The target is the bacterial HTH-type transcriptional regulator SutR.

Target sequence: MSSKSILEIFGENIQKYRKEKQISQEKLAELAGVHRTYVGMIERAEKNITLRNMEKIAKALNVEIKDLLEK

Starting nanobody, numbered sequentially along the chain: EVQLVESGGGLVQPGRSLTLSCAASGFTFSSSAMGWYRQAPGKQRELVALILGGYTNYADSVKGRFTISRDNAKNSIYLQMNSLRPEDTALYYCAKLEVELSPNIEVTVDYWGQGTQVTVSS

Predicted starting complex, target first:
């Protein structure tokens, strides 16, 4: 079986922590200050992401970037 | 202006430990990705370790022996080098990195330090 890419791992972790906070993708985008469809694209690993936007999402989820990059 | 100043290099025997330090100034340190590179004689510079937002990653040749860390209060990163081998002999550079997450971590060097020499020899 092929291993997941780091981008797929990142997207899956965002979804995990978002669901733990019981908020929608659109609510997370609002909290992070990113476009309302961006979270969905990142969760599905459809878009590359800069360090700046990783920081915005991590802050909105009240987690560290490392938590989003761990398998 | 961005400045990266490495220190802590020296001559050590195989199997010993050494800690490198890099003091940074001229940018917002806490939000930056940082790394250590090394250049052995006659070879190209290679990434040794990187740190971003608490995440760390290492070259396979040093994994388990080297640890990168950061102290945002001191605007510094460190490289703890344990179980040193002769092949770790190199000029070690601190680097400020630009990072983009793709299916891999894409890294480019924004600024280099001047380097600190590590020599591992009997």

All structures and effects described here come from computation, and none has been measured in an experiment.

The first step, P103K in the binder's CDR3 loop, is predicted to bind better than the starting design. P103 makes a backbone hydrogen bond with target I6, whereas K103 rests against the neighbouring target S5. Proline restricts the shape of the backbone, so removing it may let the loop settle more comfortably, although the contacts alone do not establish the cause. P103K is kept, and this design becomes the baseline, on which new replacements are made and against which they are judged.

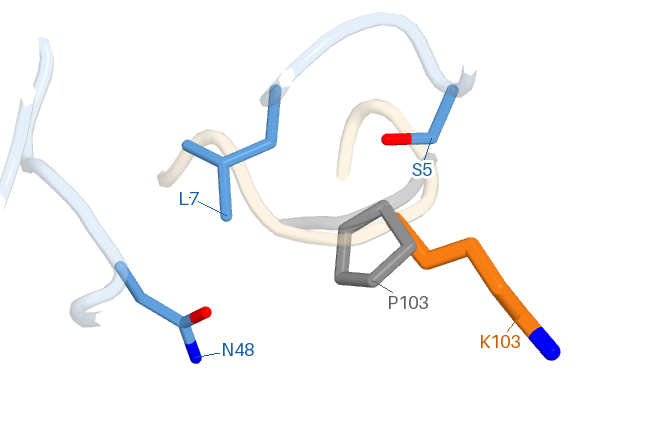
P103K near target S5, L7 and N48, with the old side chain in gray, the new one in orange and target residues in blue. Throughout, dashed lines are the polar contacts of just the one model drawn; the text counts only contacts that most of the models share.

With L101N, also in CDR3, the design is predicted to bind far worse. L101 sits among the hydrophobic target residues I6, L7, F10, I49, M54 and L69, and its backbone hydrogen-bonds to that of I49. With asparagine here, the binder cannot be placed reliably on the target. A polar amide is probably a poor substitute for leucine in such oily surroundings, and L101 stays.

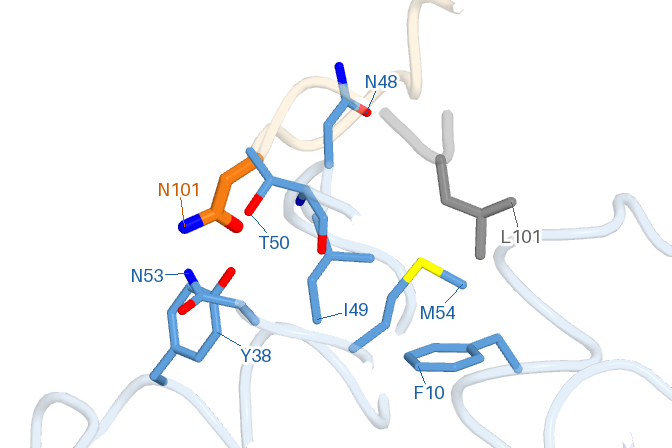
L101N laid onto the earlier design's pose, with target residues including F10, I49 and M54.

S102N, one position along, gives worse predicted binding. The serine only brushes target I6, L7 and N48, while the asparagine makes fuller contact with N48. Closer contact is not automatically an improvement, and here it leaves the loss unexplained. The baseline is unchanged.

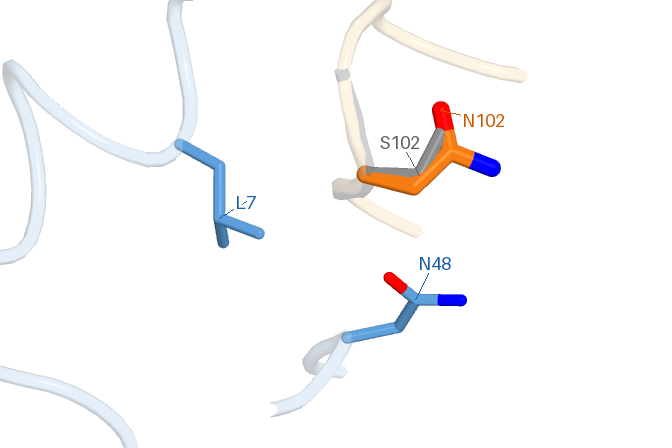
S102N beside target L7 and N48.

In CDR2, the replacement G54H is predicted to bind worse. The glycine lies at the fringe of target K66, and the histidine leans directly against that residue. Glycine can adopt backbone angles that other residues find costly, so the ring may strain the loop more than its contact repays. G54 is retained.

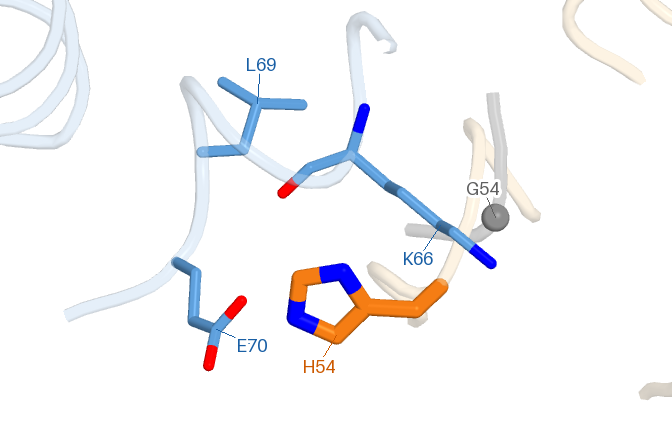
G54H with target K66, L69 and E70.

S102R leaves predicted binding about the same. Like asparagine, arginine turns the serine's glancing contacts into a firmer one with target N48. A long, charged side chain can apparently be accommodated here, perhaps because it can bend toward solvent, but it brings no advantage and is not adopted.

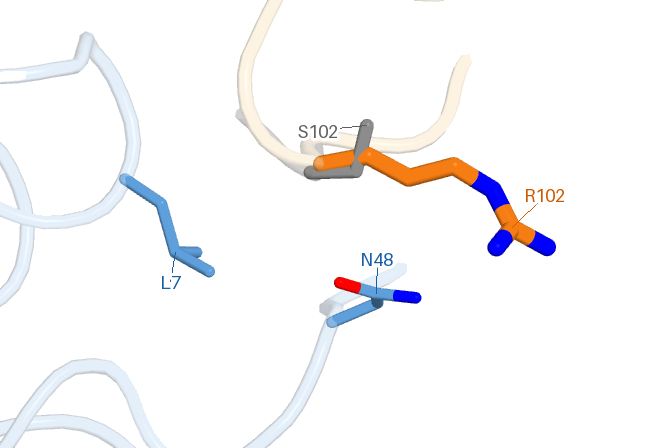
S102R next to target L7 and N48.

The CDR2 step G53Y is predicted to bind worse. G53 forms a backbone hydrogen bond with target K66. The tyrosine gives this up, lying instead against target L51 and I65 and hydrogen-bonding to E55. These new interactions look attractive, but the result suggests that the close backbone approach allowed by glycine is worth more. The baseline keeps G53.

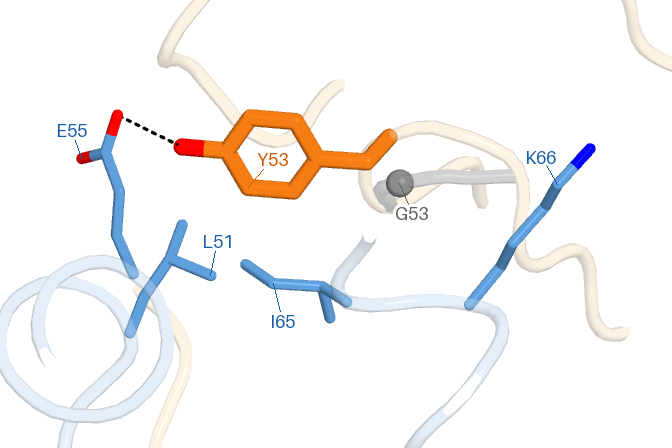
G53Y among target L51, E55, I65 and K66.

Back in CDR3, S102F yields a design that is predicted to bind worse. The ring presses against target N48, which serine only skims, while binder E100 gains a hydrogen bond to N48 and a contact with target T50. These additions do not explain the loss, nor does size alone, since arginine is tolerated. S102F is not carried forward.

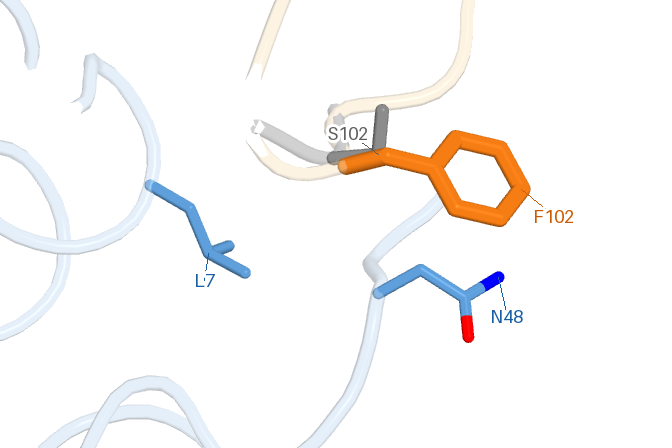
S102F beside target L7 and N48.

For L101M, the prediction is far worse binding. The leucine's hydrophobic contacts and its backbone bond to target I49 give way to a complex with no dependable arrangement. Methionine is hydrophobic and similar in size, so greasiness alone seems insufficient. The site may need the branched shape of leucine, which stays in place.

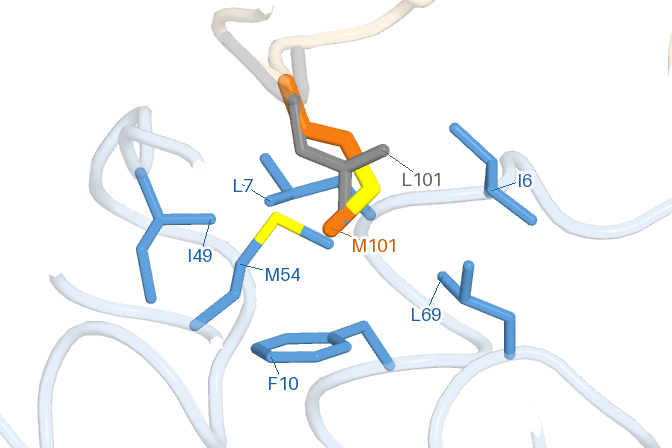
L101M with target I6, L7, F10, I49, M54 and L69.

E100Q, in CDR3, is predicted to bind about as well as the baseline. Both glutamate and glutamine lie against target N48. Because the replacement removes the charge while preserving length and polarity, the negative charge appears dispensable in this baseline. With nothing gained, E100 remains.

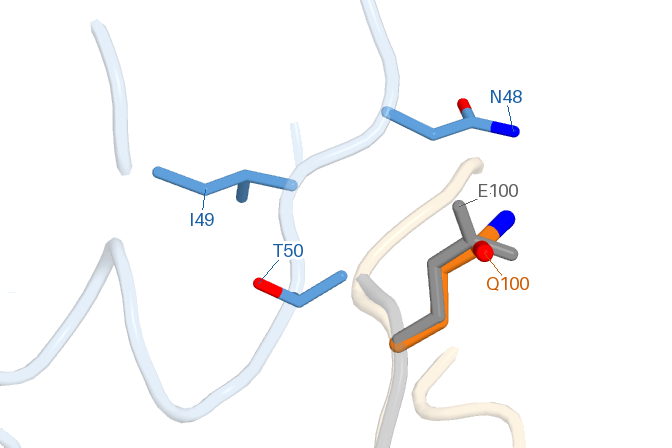
E100Q alongside target N48, I49 and T50.

The neighbouring replacement V99M makes predicted binding worse. Valine and methionine both form a backbone hydrogen bond with target L51, so the contacts do not account for the difference. One possibility is that valine, which branches close to the backbone, better supports the extended conformation that such pairing favors. V99 is kept.

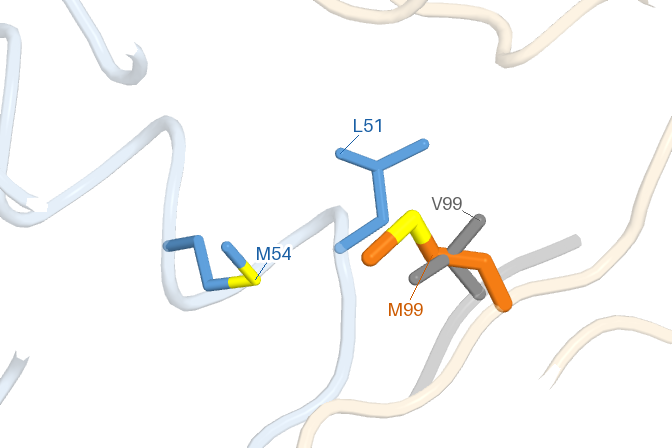
V99M near target L51 and M54.

L101R is predicted to bind far worse. Where leucine nestles among target F10, I49, M54 and their hydrophobic neighbours, the arginine variant finds no trustworthy binding position. Burying a long, charged side chain there would probably be costly, which fits a site that is selective for both shape and chemistry. The replacement is dropped.

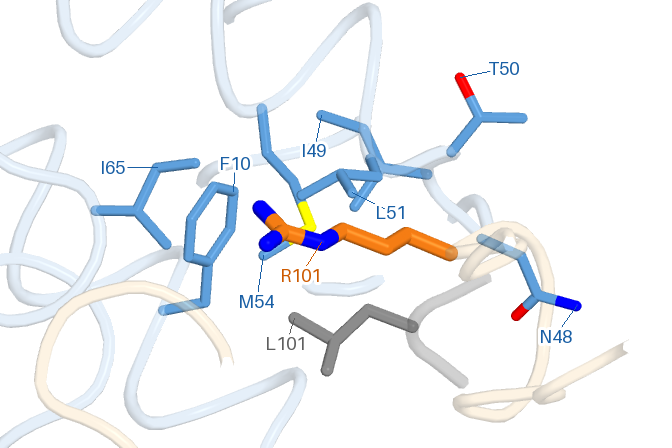
L101R laid onto the earlier design's pose, with target residues including F10, I49, L51 and M54.

With S102G, the design is predicted to bind better. The glycine itself only grazes target L7 and N48, much as the serine does, and the notable changes occur elsewhere. Binder E100 gains a hydrogen bond to target N48, binder Y55 shifts from target L69 to I6, and binder L101 loses contact with target L7 and L69. Since asparagine, arginine and phenylalanine offer no benefit here, the gain plausibly comes from backbone freedom that lets the interface readjust. S102G joins P103K in the baseline.

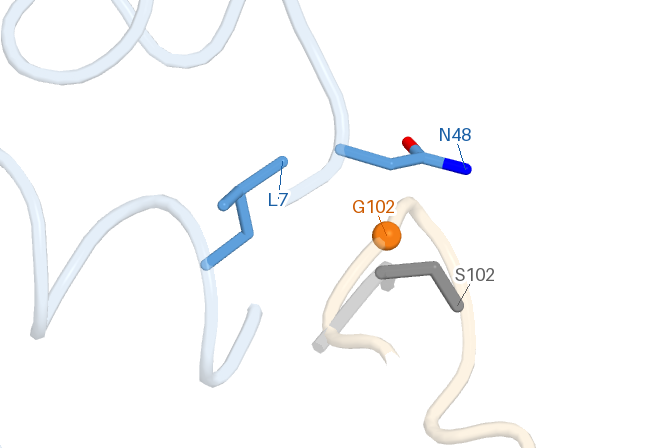
S102G with target L7 and N48.

On the P103K+S102G baseline, L101Y gives far worse predicted binding. The leucine now contacts target I6, F10, I49 and M54 and retains its backbone bond to I49. With tyrosine, the modelled complex is too uncertain to interpret. A broad ring with a polar tip probably fits this site poorly, so L101 stays.

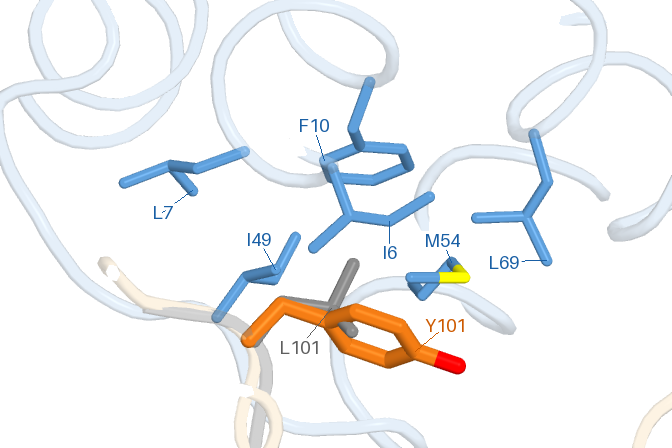
L101Y among target I6, L7, F10, I49, M54 and L69.

G53Q is predicted to bind far worse. In this baseline, G53 has only a faint contact with target K66. The glutamine lies against target I65, binder Y55 regains target L69, and binder S31 loses both its hydrogen bond and its close contact with target E55. Taken with G53Y, this suggests that a sizeable side chain at position 53 disturbs how the binder seats, here with effects reaching CDR1. The glycine is retained.

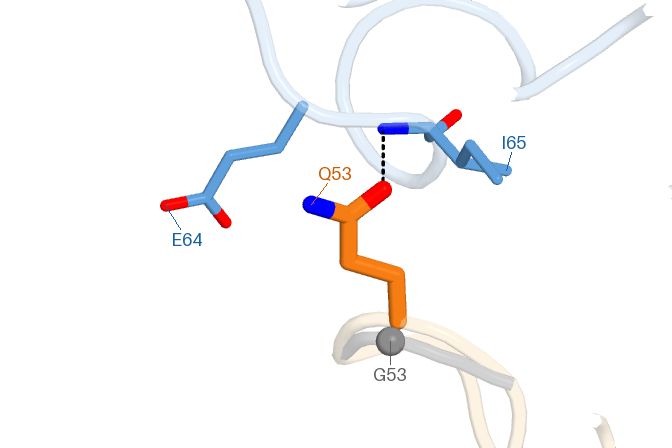
G53Q near target E64 and I65, with the old binder laid onto the new pose.

In CDR1, S31I leads to far worse predicted binding. The serine sits against target E55 and hydrogen-bonds to it, whereas the isoleucine makes only passing contact with target L51. Binder Y55 again picks up target L69. An isoleucine side chain cannot donate a hydrogen bond, and the loss of a polar partner for the E55 carboxylate is a likely cause. S31 stays.

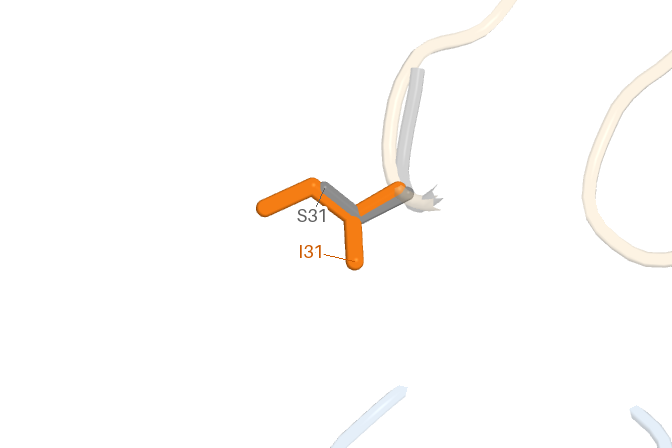
S31I with the old binder laid onto the new pose and no target residue close enough to be drawn.

The CDR2 replacement Y55L is predicted to bind worse. Both residues touch target I6, so the contacts give no clear reason. The broad aromatic ring may cover this surface more effectively than leucine does, and the baseline keeps Y55.

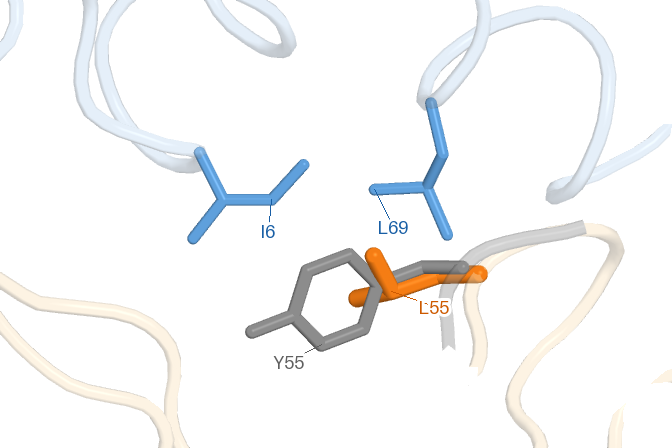
Y55L next to target I6 and L69.

S31N makes essentially no difference to predicted binding. The asparagine lacks the serine's hydrogen bond to target E55, but it stays against that residue and also reaches target I65. Set beside S31I, this suggests that a compact polar side chain next to E55 matters more than that particular bond. The replacement is not adopted.

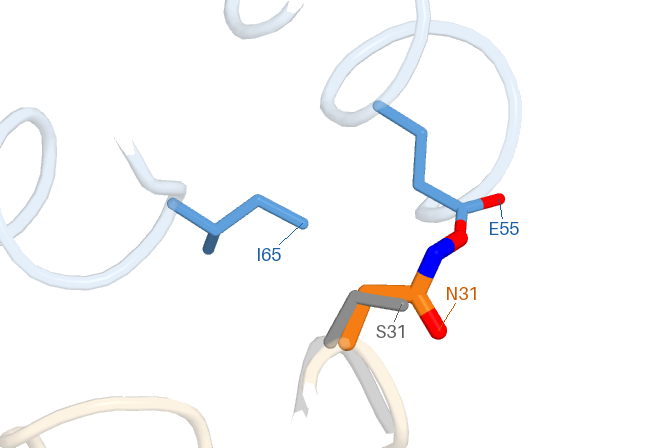
S31N with target E55 and I65.

With E100S, the design is predicted to bind far worse. The glutamate lies along target N48 and hydrogen-bonds to it, while the serine only skims target I49 and T50. Binder Y55 also moves from target I6 back to L69. Given that glutamine is tolerated on the earlier baseline, the problem is probably lost reach more than lost charge. E100 remains.

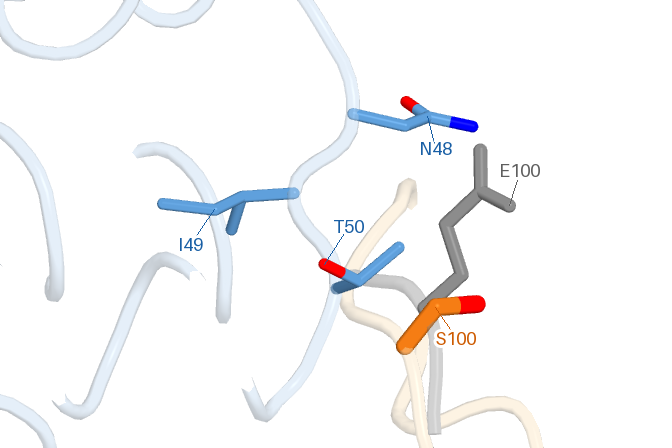
E100S alongside target N48, I49 and T50.

The best design overall is P103K+S102G. It is predicted to bind far better than the starting nanobody, and its modelled interface carries moderate confidence.

Final sequence: EVQLVESGGGLVQPGRSLTLSCAASGFTFSSSAMGWYRQAPGKQRELVALILGGYTNYADSVKGRFTISRDNAKNSIYLQMNSLRPEDTALYYCAKLEVELGKNIEVTVDYWGQGTQVTVSS

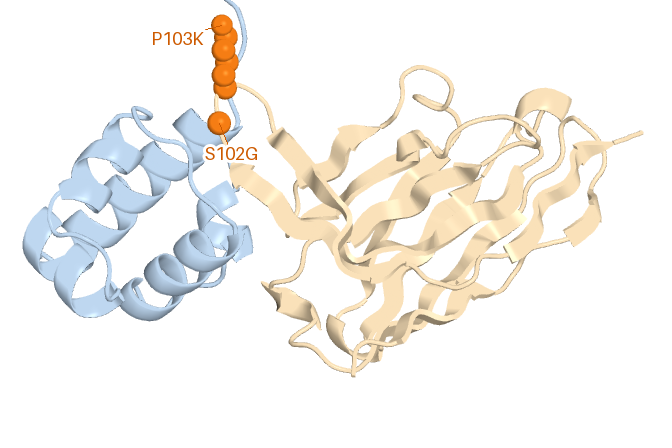
The whole final complex, with the target in pale blue, the binder in pale orange and the P103K+S102G replacements as orange spheres.

The predictions favor a binder that anchors CDR3 in the hydrophobic patch formed by target I6, F10, I49 and M54. Binder L101 fills that patch, and asparagine, methionine, arginine and tyrosine in its place are all expected to weaken binding greatly. Backbone hydrogen bonds from binder V99 to target L51 and from binder L101 to target I49 align the loop, with valine preferred to methionine at 99. Between them, position 100 appears to need a polar side chain long enough to reach target N48, such as glutamate or glutamine. Further along, the preferred residues are glycine at 102 and lysine in place of proline at 103, possibly because they free the loop.

Outside CDR3, the predictions favor a compact polar residue, serine or asparagine, at binder position 31 beside target E55. They prefer tyrosine to leucine at binder position 55, against target I6, and glycine at both 53 and 54. Binder L52 contacts target L51 and L69, although no step tests it. The changes to avoid are replacing L101, shortening residue 100, putting a hydrophobic residue at 31 and adding bulk at the CDR2 glycines, even when the larger side chain makes new contacts.